Side-chain chemistry of a minibinder against a Negativibacillus massiliensis DUF1492 protein

A helical surface that mixes hydrocarbon with polar groups poses a double problem: a binder must cover the nonpolar patches while compensating any amide or charge that it strips of water. The DUF1492 domain-containing protein of Negativibacillus massiliensis presented such a surface to an 82-residue minibinder.

Target sequence: MDNKEKCRYLNQYRIMHIEIDQITKELQRWQDLATRISPSYSDMPHGGGSDKVQTAAVEVAELTDKLNQKLHQAIMVQENIKKLLESLDDIKLRQLMFYRYINGMRWEEIAVRMDFNYRWVLRLHRKVLNQISEQAIESHIKTVIQL

Starting binder: MKEEKEIKKLEKELKKLRKEFRSIRSSSGKLSPSDMNRLMKIAMKVAKIQIKLFKLFPVSEDSSEILKESQELREEIKKILR

All structures and effects were computational, with each outcome decided by a predicted interface and not by an experiment. Each round mutated the best design so far, and residues belong to the binder unless assigned to the target.

Round 1. K41S, I51F and K55S in helix 2, with K78E in helix 3, were predicted to weaken binding. Ile51 had packed against target Thr24 and Leu67, and Lys78 had formed a salt bridge with target Asp65. Glutamate may have repelled that aspartate, but the mutant could not be placed reliably, leaving the cause unresolved.

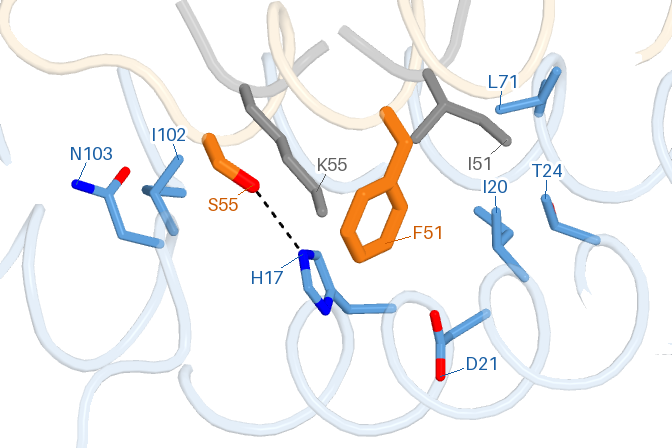
I51F and K55S near target Ile20, Asp21 and Thr24, with old side chains gray, new ones orange and target residues blue. Only one of the repeated predictions is pictured each time, with dashes for its possible hydrogen bonds; some don't hold up in repeat predictions, and the text doesn't count them.

Round 2. Q71S, in helix 3, was predicted to bind better and was kept. Glutamine had found no lasting partner, whereas serine hydrogen-bonded to target Asn68 and His72. Its short side chain probably held the hydroxyl at a suitable distance from both.

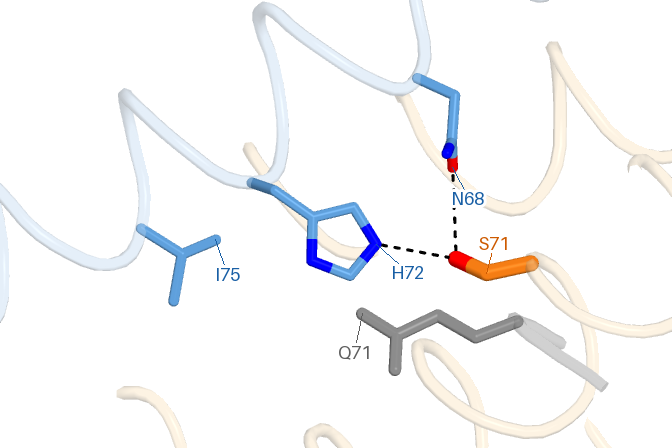
Q71S beside target Asn68, His72 and Ile75.

Round 3. I51H, F57R, S71A and R74P left predicted binding about the same and were not adopted. In the loop, residue 57 exchanged target Phe98 and Ile102 for target Asn103, while Ala71 and Pro74 lost their predecessors' hydrogen bonds. New contacts elsewhere, including a hydrogen bond from the Ala43 backbone to target Thr64, may have compensated.

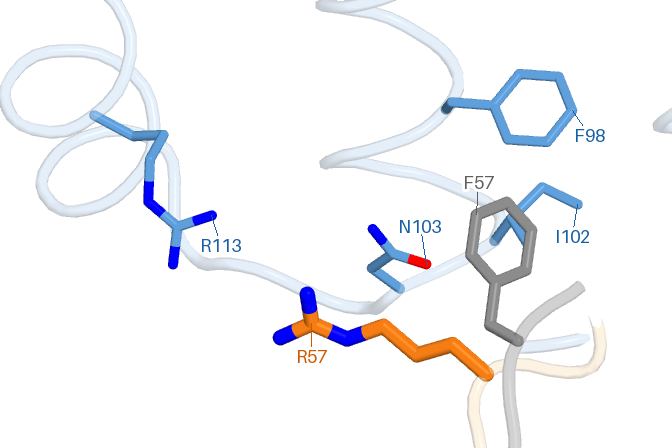
F57R with target Phe98, Ile102 and Asn103.

Round 4. With A43G, F54L, F57Y and L81Q, the design greatly underperformed in silico. Phe54 in helix 2 had nestled among target Tyr13, His17, Ile20, Leu71 and Ala74, a pocket that leucine might fill poorly. Glycine could also have loosened the helix, but no dependable binding geometry emerged and no single mutation could be blamed.

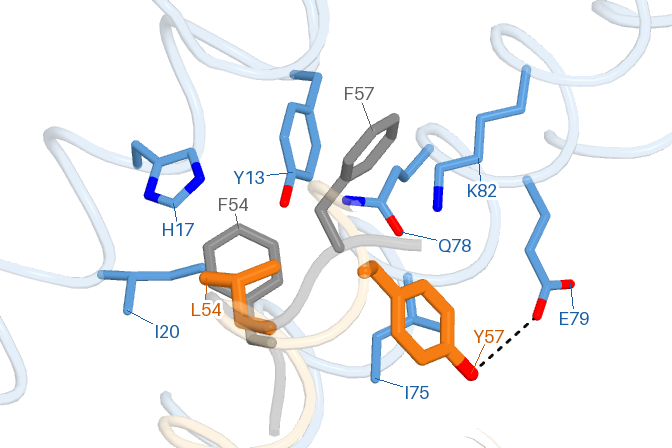
F54L and F57Y with target Tyr13, His17, Ile20 and Lys82.

Round 5. M40F, in helix 2, made the design less likely to bind, by the model. Phenylalanine retained methionine's contacts with target Ala34, Ala56, Ala57 and Val60 and added target Trp30 and Gln31. Despite this wider reach, a rigid ring may have fitted the patch less comfortably than a flexible chain.

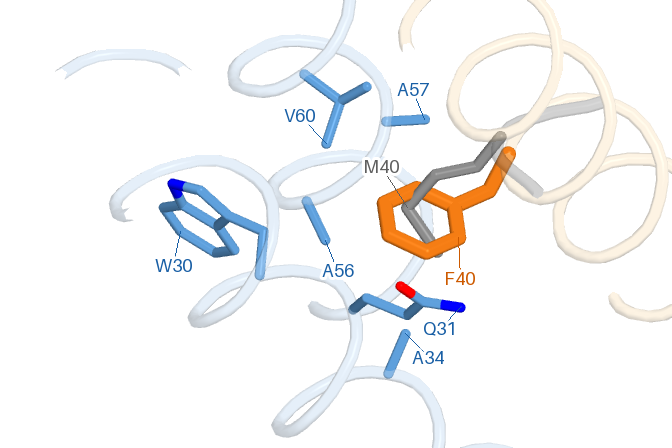
M40F among target Trp30, Ala34, Ala57 and Val60.

Round 6. L67I, in helix 3, made little difference in silico and was set aside. Packing moved from target His72 to target Leu71 and Ile75, apparently an even exchange between similarly sized aliphatic side chains.

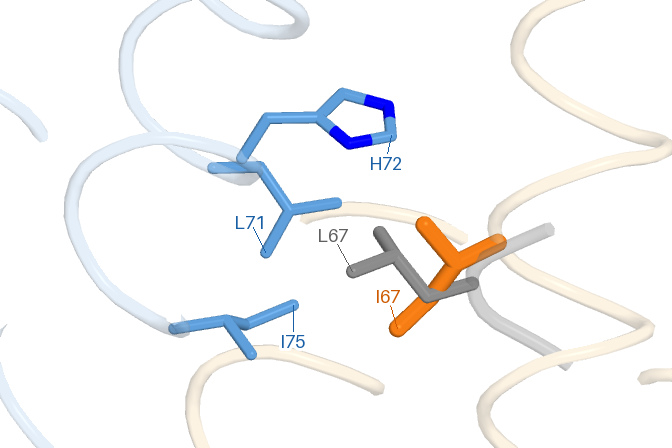
L67I beside target Leu71, His72 and Ile75.

Round 7. Together, M36Q, M40F, K48E and S71E were predicted to destabilize the complex. Gln36 only grazed target Gln54, against which methionine had packed, and Glu48 lost lysine's hydrogen bond to target Gln31. Glu71 kept a hydrogen bond only to target His72. Since M40F had been unfavorable alone, the cost of the other mutations was unclear.

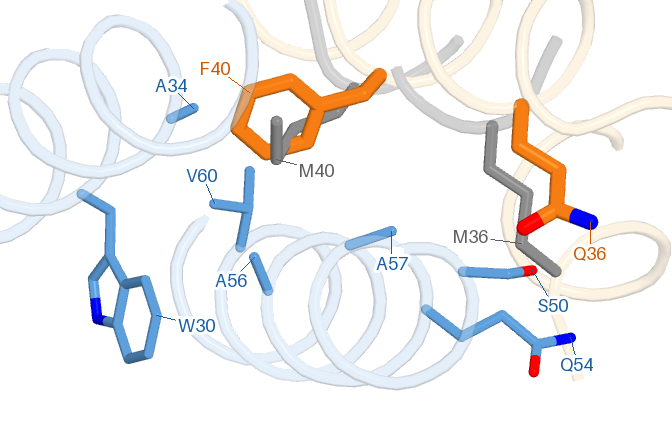
M40F and M36Q with target Ala34, Gln54 and Val60.

Round 8. A43N, in helix 2, outperformed the best design so far in silico and was carried forward. Alanine had brushed target Thr64, and asparagine made similarly faint contact with target Val60, Ala61 and Thr64. Arg74 traded its hydrogen bond to target Thr64 for packing against target Asn68. These contacts did not explain the gain.

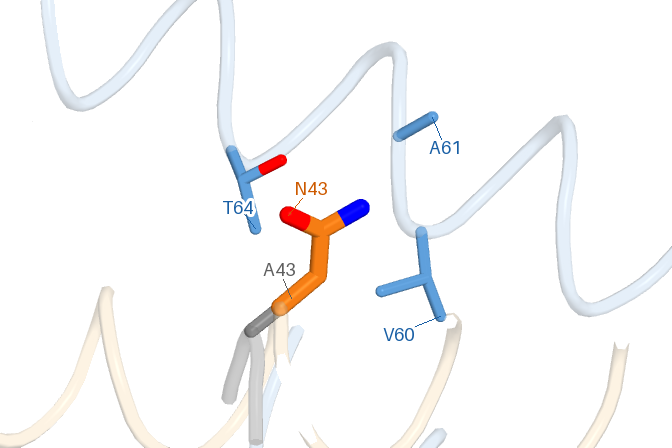
A43N near target Val60, Ala61 and Thr64.

Round 9. L67A was predicted to bind far worse. Leucine had rested against target His72, but alanine made no persistent contact. The hydrogen bond from Ser71 to that histidine also vanished, as did Val59 packing against target Ile75, suggesting that leucine's bulk supported neighboring interactions.

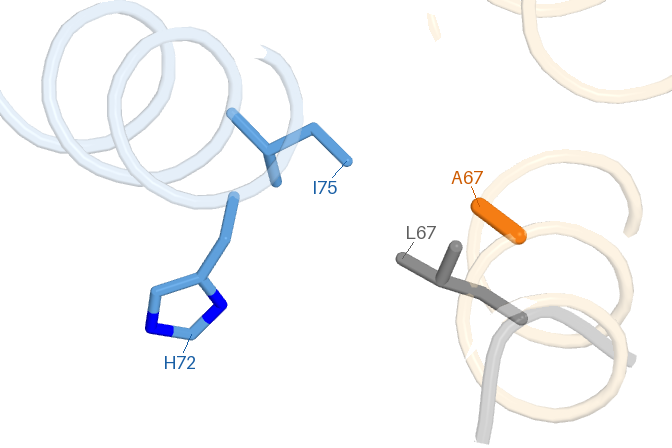
L67A with target His72 and Ile75.

Round 10. K41W, in helix 2, was essentially neutral in the model and was not retained. Lysine had skimmed target Pro39, while tryptophan lay against target Gln31 and Ala34. Extra aromatic surface here evidently offered little.

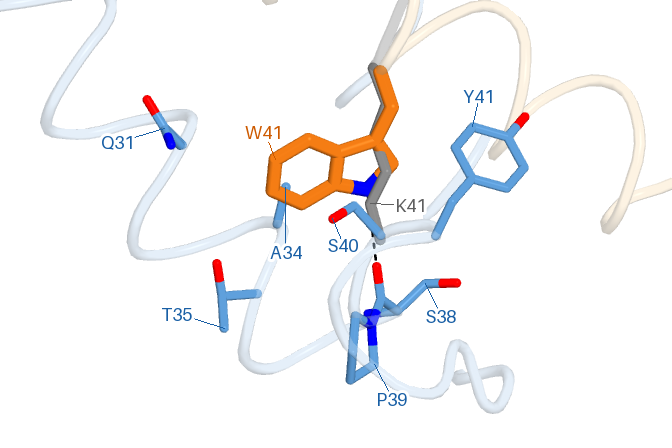
K41W near target Gln31, Ala34 and Pro39.

Round 11. The L67H mutant underperformed in silico. Residue 67 left target His72 for target Ile75, and Ser71 again lost its hydrogen bond to target His72. Because isoleucine had shifted similarly without penalty, the polarity or shape of histidine was a likelier cause than the shift itself.

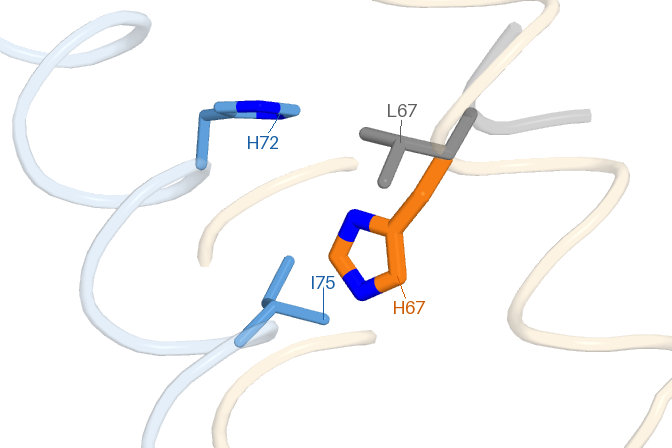
L67H beside target His72 and Ile75.

Round 12. Predicted binding weakened with S71K. Lysine gave up serine's hydrogen bonds and scarcely met target Asn68, while Leu67 parted from target His72. The long, charged chain seemed ill suited to partners so close at hand.

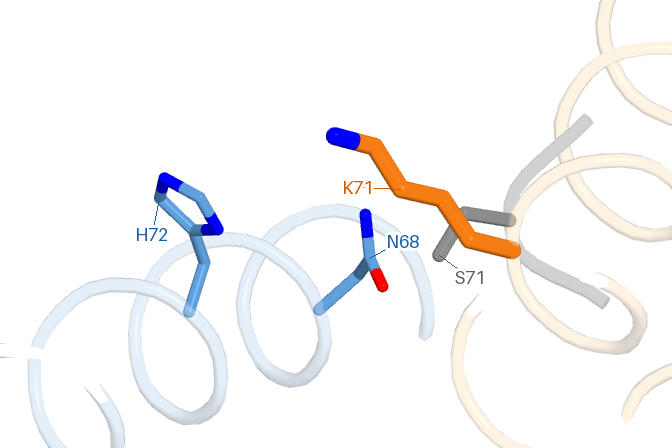
S71K with target Asn68 and His72.

Round 13. F54Y was predicted to destabilize the complex severely. Tyrosine packed against target Leu71 and Ile75 but lost phenylalanine's contacts with target Tyr13, His17 and Ile20. The pocket probably lacked room or a bonding partner for the added hydroxyl, displacing the ring.

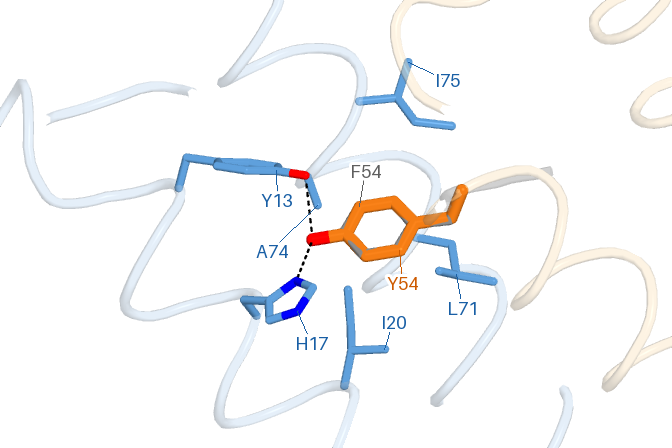
F54Y among target Tyr13, His17, Ile20 and Leu71.

Round 14. N37Y, in helix 2, was predicted to strengthen binding and was adopted. Asparagine had only brushed target Pro39 and Val53. Tyrosine packed against target loop residues Ile37 and Pro39 and hydrogen-bonded to the backbone of target Ala34, so this site apparently had a use for both ring and hydroxyl.

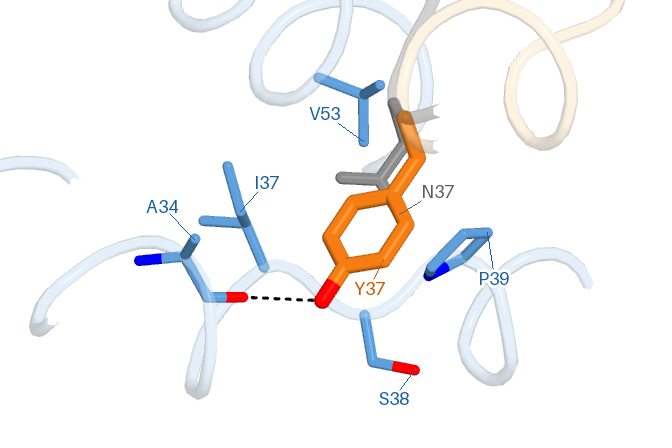
N37Y beside target Ala34, Ile37 and Pro39.

Round 15. S23K, M44I, K48F and V59R were predicted to stabilize the complex, and all were kept. Phe48 replaced a hydrogen bond to target Gln31 with packing across target Leu27, Gln28 and Gln31. In the loop, Arg59 lay against target Ile75, which valine had hardly reached, and hydrogen-bonded to target Gln78. Ile44 kept methionine's partners, and residue 23 in helix 1 remained without steady contact. Phe48 and Arg59 were thus plausible contributors, although neither was tested alone.

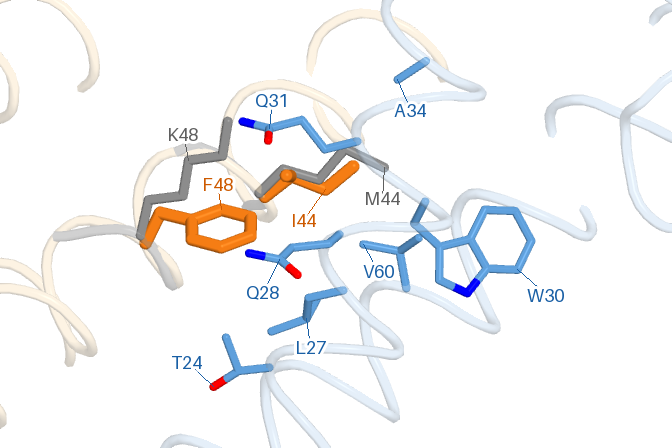
M44I and K48F with target Leu27, Gln28, Trp30 and Gln31.

Round 16. Y37H, I44M, Q50N and S71R made binding less likely, by the model. His37 preserved tyrosine's hydrogen bonds to the target backbone, but Met44 lost contact with target Val60. Neither the shorter Asn50 nor the longer Arg71 kept a hydrogen bond to target Asn68, hinting that side-chain length mattered around that amide.

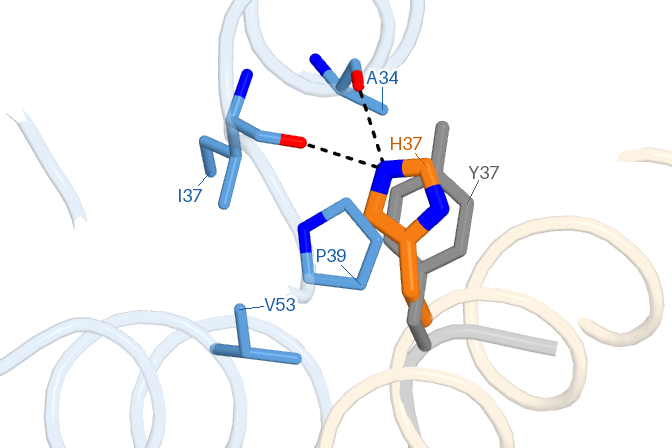
Y37H near target Ala34, Ile37 and Pro39.

Round 17. F54I was predicted to bind much worse. Isoleucine held on to target Leu71, Ala74 and Ile75 but lost target Tyr13, His17 and Ile20. Hydrophobicity alone appeared insufficient without the reach of the phenyl ring across the pocket.

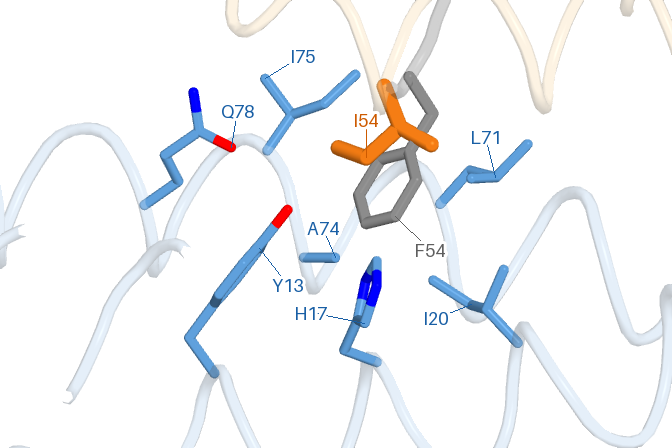
F54I among target Tyr13, His17, Ile20 and Ile75.

The best design overall came from round 15 and carried S23K, N37Y, A43N, M44I, K48F, V59R and Q71S. It was predicted to bind far better than the starting design, with a confidently modelled interface.

Final binder: MKEEKEIKKLEKELKKLRKEFRKIRSSSGKLSPSDMYRLMKINIKVAFIQIKLFKLFPRSEDSSEILKESSELREEIKKILR

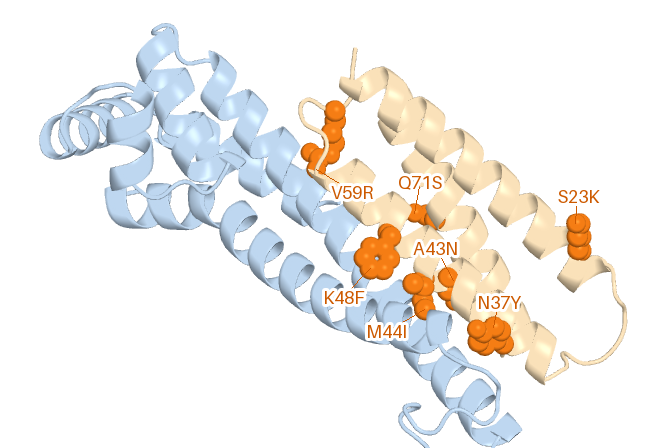
The final complex, with the target pale blue, the binder pale orange and side chains that differ from the start as orange spheres.

The predictions favored a largely nonpolar face on helix 2, with Phe54 spanning its pocket, flexible Met40 on the alanine-rich patch, and Ile44, Phe48 and Ile51 packed between them. Tyr37 added a ring able to hydrogen-bond to the target backbone, and asparagine was preferred to alanine at position 43 for unclear reasons. On helix 3, the model favored a bulky aliphatic residue at 67 and a small hydrogen-bonding one at 71. Gln50, Arg59, and the salt bridges from Arg74 and Lys78 to target Asp65 supplied further polar contacts, though none was tested individually. The predictions argued against tyrosine or isoleucine at binder position 54, phenylalanine at 40, alanine or histidine at 67, and lysine, or possibly any long charged side chain, at 71.